The target is a DUF4440 domain-containing protein from Actinomycetes.

Target sequence: MPEHNPAVEAAMELELALLTPKIRSSPERVGALLHPDFHEFGASGRHWSRAAIIASLAATTGQGPRPVAVSVMRGAQLAPDLVHLTYDTEYDGSRAHRSSLWRRIDGRWLLYFHQATPFSERAV

Starting minibinder: SKKERRLARLVAVREIMLDELLEDKVSPEKAKELKEKLLAEPVPEDPVDFAVDSAVEAGLIKPKDAEKMKKILDAQLEEEPI

All structures and outcomes here are computed predictions of interface quality, and none has been checked by experiment.

## Round 1: E79→A + I82→Y

Binder E79 hydrogen-bonded to target A43, S44 and W48, although it sat near the like-charged E40. The binder's last residue, I82, rested against target L18 and H114, with backbone hydrogen bonds to R24 and E40.

The variant badly underperformed the starting design in silico, so the start remained the template, meaning the best design so far. No reliable binding pose emerged. Alanine cannot make glutamate's side-chain hydrogen bonds and tyrosine may have been too bulky, so either edit could have been responsible.

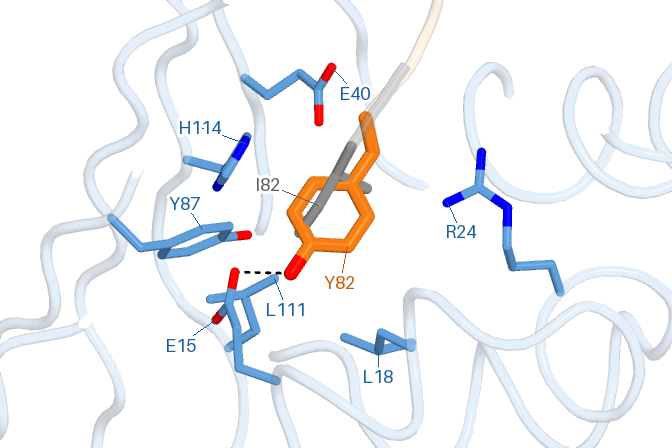
I82→Y near target L18, R24, E40 and H114, with the old side chain gray, the new one orange and target residues blue. Throughout, dashed lines are the polar contacts of just the one model drawn; the text counts only contacts that most of the models share.

## Round 2: I16→A + E79→K

I16, in binder helix 1, touched target R46, while E79, in helix 4, held the target's A43–S44 loop. This pair also underperformed by a wide margin and could not be placed with confidence. Lysine probably could not replace glutamate as a hydrogen-bond acceptor, though trimming I16 may have contributed.

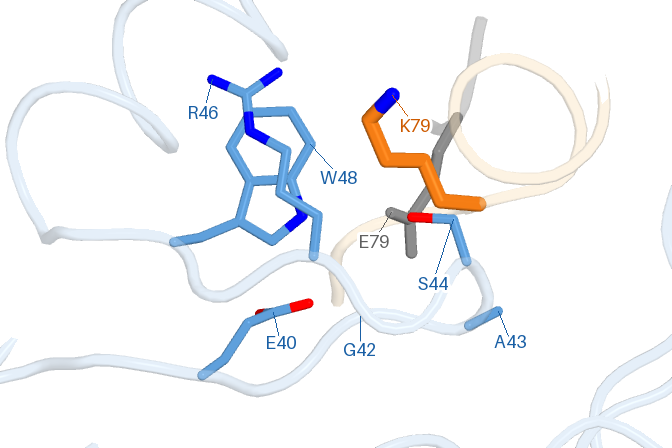
E79→K beside target E40, A43, S44 and W48.

## Round 3: E20→L + Q76→W

E20 in binder helix 1 lay against target H47. Q76 in helix 4 contacted target S44 and R46 and hydrogen-bonded to the S44 backbone.

The variant outperformed the template in silico, and both edits were carried forward. W76 packed against target R46 and W48, whereas L20 made no lasting target contact. Binder A8, A12 and E15 gained contacts with target A59, A55 and A51, respectively. Binder I16 lost target R46, and E79 was no longer close to target E40 or G42. Better nonpolar packing may explain the gain, but neither edit was tested alone.

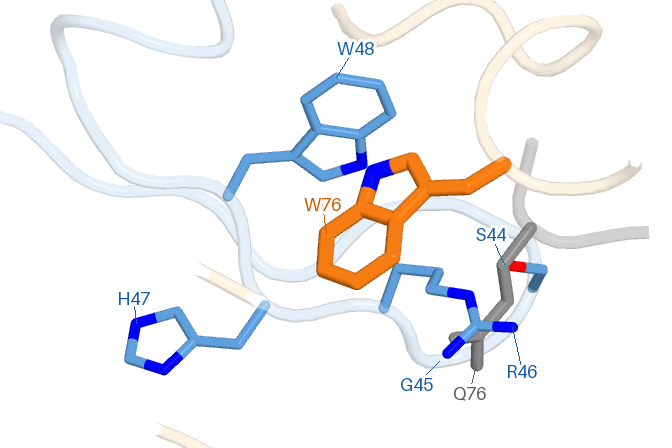
Q76→W with target S44, R46 and W48.

## Round 4: E15→R

Binder E15 lay along a target helix, touching A51, A52 and A55. Arginine underperformed heavily, leaving no dependable pose. That alanine-rich surface may sit too close to accommodate a longer side chain, although the charge reversal could also matter.

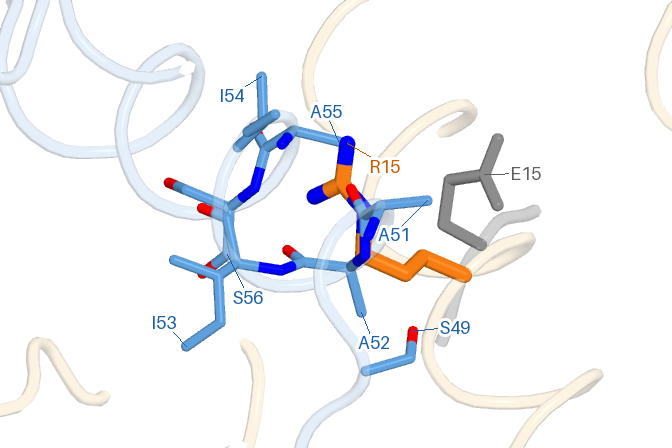
E15→R laid onto the earlier design's pose, near target A51, A52 and A55.

## Round 5: W76→M

The ring of binder W76 leaned on target R46 and W48. Methionine greatly outperformed it in silico, and this variant became the template.

M76 touched the same residues, so contact partners alone do not explain the gain. A slimmer, flexible, nonpolar side chain plausibly fitted the arginine's aliphatic stem and the target's indole better than a rigid ring did.

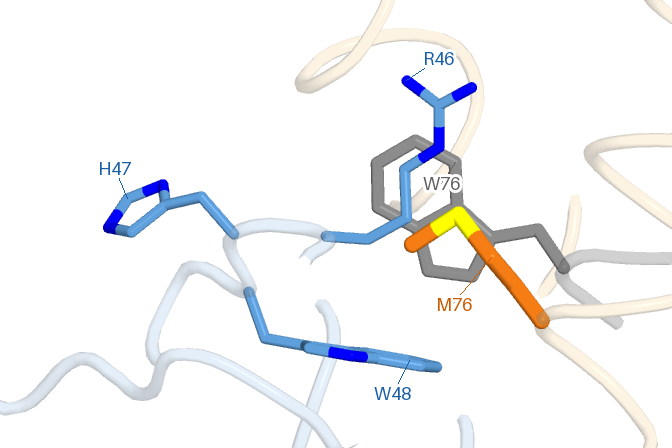
W76→M against target R46, H47 and W48.

## Round 6: P81→F

In the binder's tail, P81 nestled among target W48, I53, S56 and L57, its backbone hydrogen-bonded to R24. With phenylalanine, the design severely underperformed the new template, and its placement became uncertain. Proline likely provided both a compact fit and a backbone constraint that the larger aromatic residue could not.

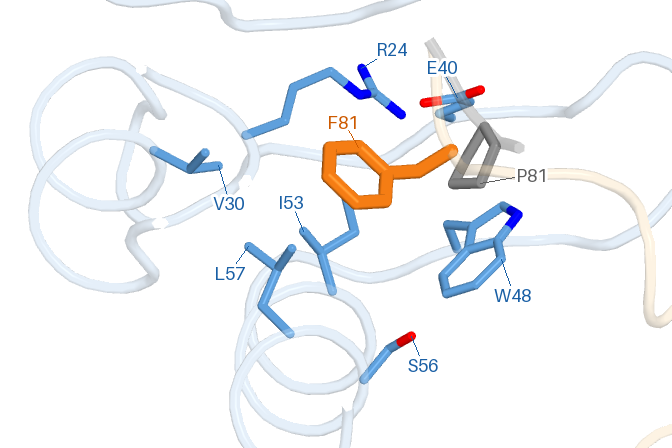
P81→F among target R24, W48, I53, S56 and L57.

## Round 7: D19→L + E79→N

D19 in binder helix 1 hydrogen-bonded to the side chain and backbone of target S49. Binder E79 bonded to target A43 and S44 and touched W48.

Together the edits underperformed sharply, and no convincing complex was predicted. Leucine has no side-chain acceptor and asparagine is shorter than glutamate, so either polar attachment, or both, may have been lost.

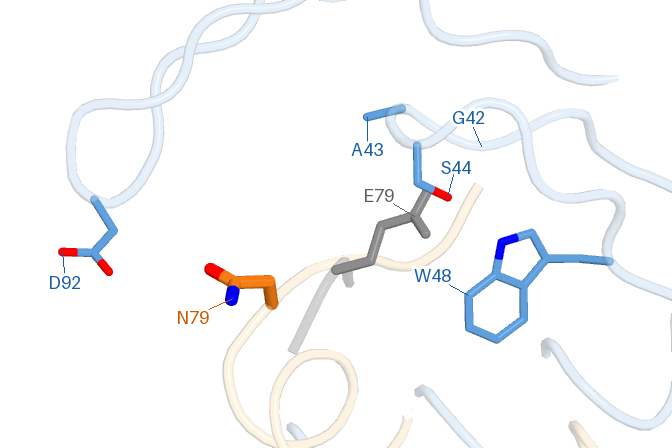
E79→N overlaid on the earlier design's pose, beside target A43, S44 and W48.

## Round 8: A12→Y + D19→Q

Binder A12 touched target A55, and D19 engaged target S49. In silico, the combination underperformed by a long way.

Y12 hydrogen-bonded to target R46 and contacted W48, A55, S56 and A59, while Q19 bonded to the target's H47 backbone instead of S49. Binder M76 gained a backbone hydrogen bond to R46, but both it and I16 lost target W48, and binder E15 lost target A51. The new contacts seem to have displaced more useful ones.

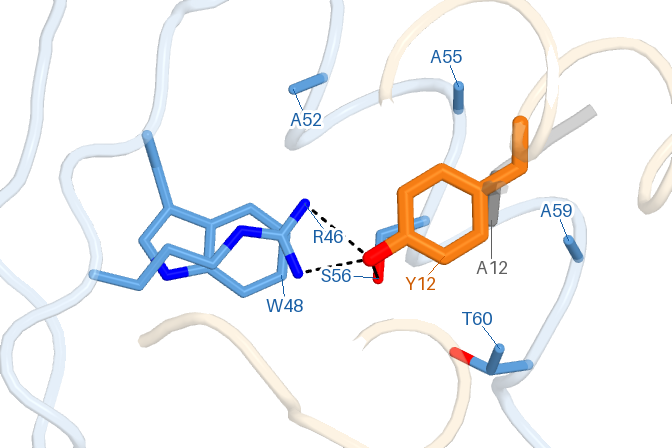
A12→Y with target R46, W48, A55, S56 and A59.

## Round 9: E80→Y

E80 in the binder's tail formed a salt bridge with target R66 and touched T60 and Y91. Tyrosine performed about level with the template and was not kept.

Y80 contacted target L19, R24, V68 and Y91, hydrogen-bonding to R24 and, through its backbone, to R98. Binder E78 took over the R66 salt bridge. Binder E79 regained its hydrogen bond to target W48 but again approached E40, and I82 lost target L18. Gains and losses apparently cancelled.

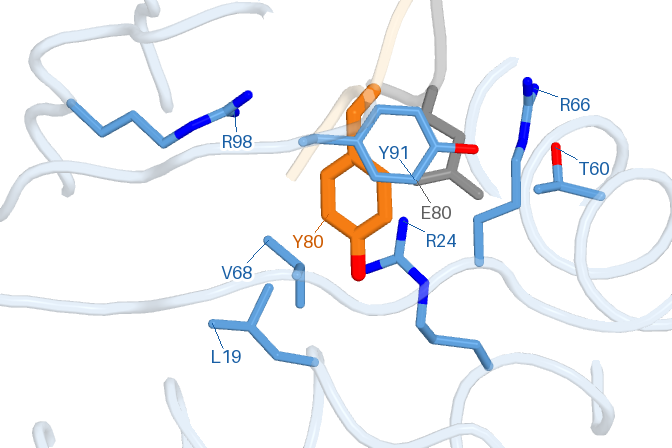
E80→Y among target L19, R24, R66, V68, Y91 and R98.

## Round 10: M76→E + I82→L

Binder M76 covered target R46 and W48, and I82 met target L18 and H114. The result underperformed the template substantially.

E76 formed a salt bridge with R46 but left W48. L82 kept the backbone hydrogen bonds and the H114 contact, exchanging target L18 for F38 and I53. Either change in packing could have been costly.

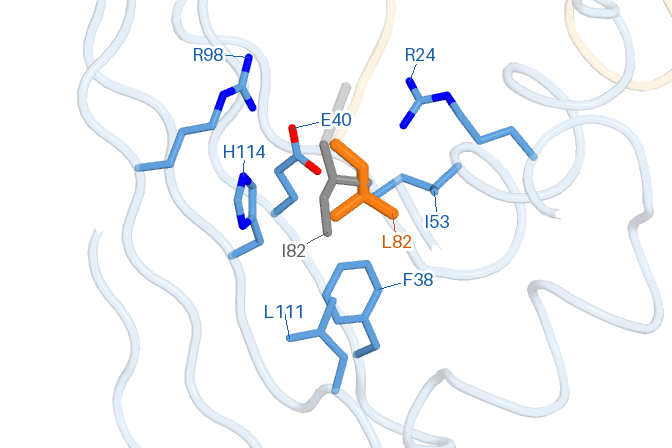
I82→L near target R24, F38, E40, I53 and H114.

## Round 11: D19→E + I82→L

Binder D19 was hydrogen-bonded to target S49, and I82 sat against target L18 and H114. These conservative edits underperformed in silico, though less severely than the previous pair.

E19 still touched S49 but bonded to target H47 instead, and L82 again traded L18 for F38 and I53. Side-chain length at 19 or branching at 82 may matter, but this round could not separate them.

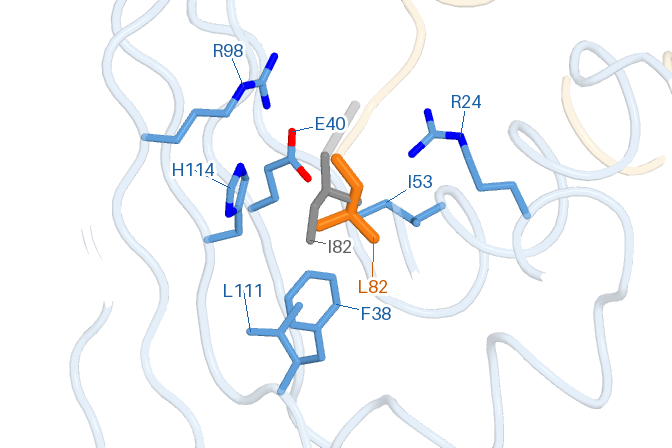
I82→L with target F38, I53, L111 and H114.

## Round 12: E79→I

Binder E79 tied helix 4 to target A43 and S44 while resting on W48. Isoleucine alone was enough to underperform drastically, with no trustworthy pose. Along with the paired alanine, lysine and asparagine variants, this suggests that the target loop needs glutamate's reach and hydrogen-bond acceptors.

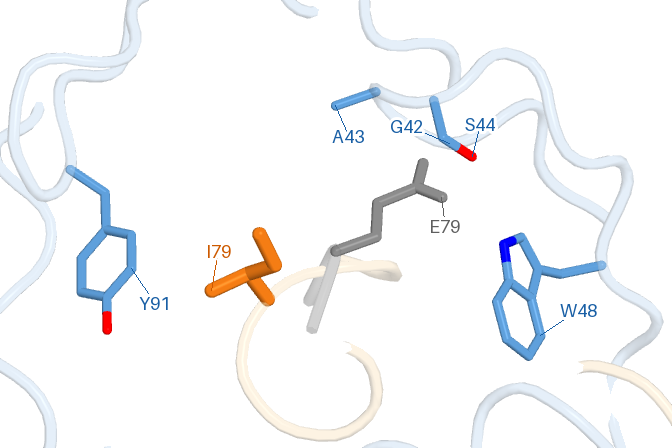
E79→I beside target G42, A43, S44 and W48.

## Round 13: A12→V + E15→H

Binder A12 and E15 both touched target A55, and E15 also reached A51 and A52. The variant strongly underperformed and did not settle into a credible pose. A branched side chain or a ring may have disturbed the close approach of the helices.

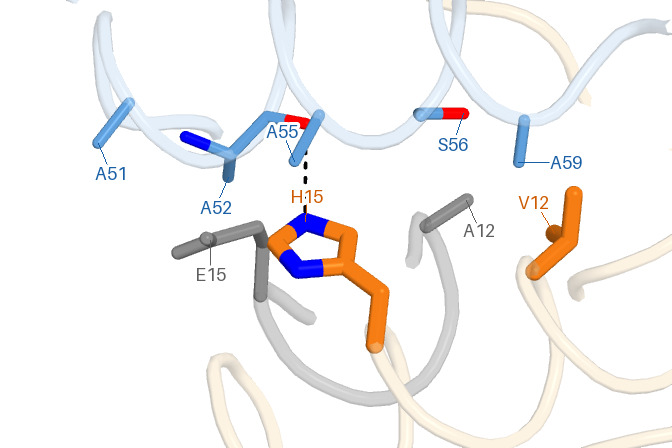
A12→V + E15→H facing target A51, A52, A55 and A59.

## Round 14: M76→E

Binder M76, which lay across target R46 and W48, was changed alone this time. Glutamate underperformed by a large margin in silico.

As in round 10, E76 made a salt bridge with R46 and lost W48, so a large drop did not require I82→L. An exposed charge pair probably could not repay the lost nonpolar packing.

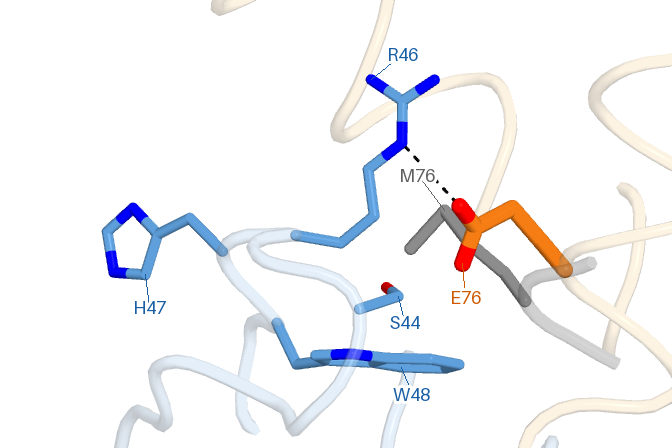
M76→E near target S44, R46, H47 and W48.

## Round 15: R5→H + R9→Y

Early in binder helix 1, R5 and R9 only grazed target Q63 and A59, respectively. Replacing them made the design underperform markedly, with no well-defined pose. Such faint contacts do not explain the loss, though overall charge or helix stability might.

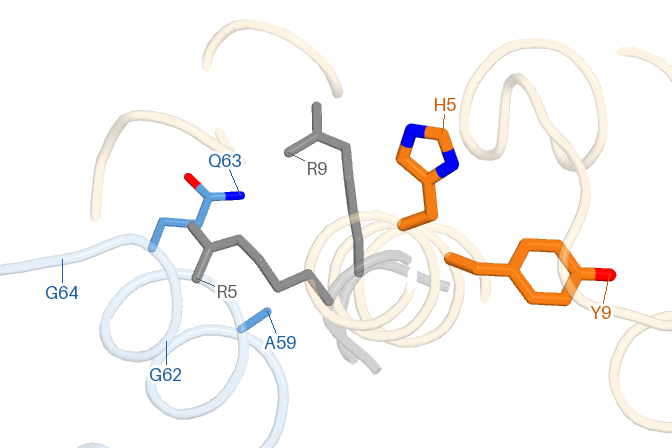
R5→H + R9→Y superimposed on the earlier design's pose, near target A59 and Q63.

## Round 16: M76→E + E80→D

Binder M76 contacted target R46 and W48, while E80 paired with target R66 and touched T60 and Y91. In silico this variant greatly underperformed, and its position on the target was unresolved. M76→E had already been damaging alone, so the effect of shortening E80 remained unknown.

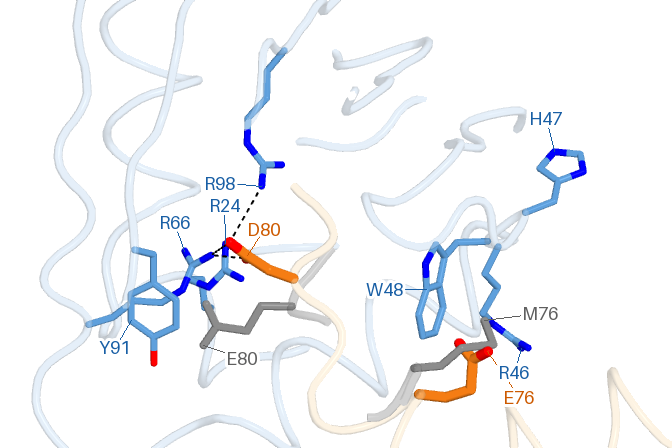
M76→E + E80→D with target R46, W48, R66 and Y91.

## The final design

The best design was the round 5 template, which carried E20→L + Q76→M relative to the start and far outperformed it in silico.

Final sequence: SKKERRLARLVAVREIMLDLLLEDKVSPEKAKELKEKLLAEPVPEDPVDFAVDSAVEAGLIKPKDAEKMKKILDAMLEEEPI

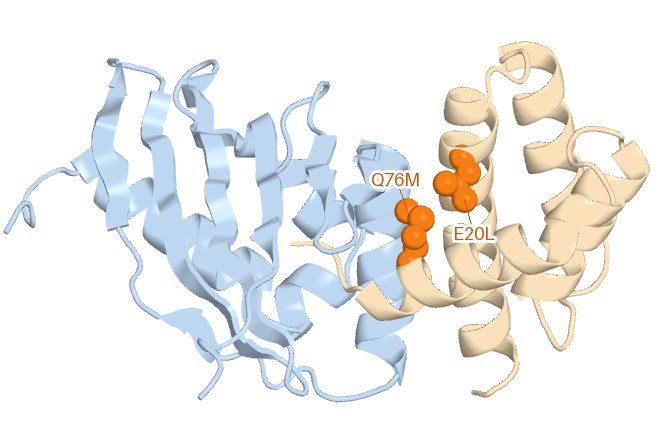
The whole final complex, with the target pale blue, the binder pale orange and the side chains changed from the start as orange spheres.

The predictions favor a binder that surrounds target W48, here with I16, M76, E79 and P81. Position 76 did best with a flexible, nonpolar methionine, ahead of both bulky tryptophan and charged glutamate. The favored polar attachments are glutamate at 79 for the target's A43–S44 loop and, on evidence from paired edits only, aspartate at 19 for target S49.

In the binder's tail, the models favor compact proline at 81 and, less certainly, isoleucine at 82 against target L18 and H114. Position 80 accepted either glutamate or tyrosine. Along helix 1, they favor keeping the small A8 and A12, together with E15, against the target's alanine-rich helix, and retaining R5 and R9. For predicted binding, avoid extra bulk on that helical face or at 81, and avoid giving up W48 packing for a new salt bridge or hydrogen bond.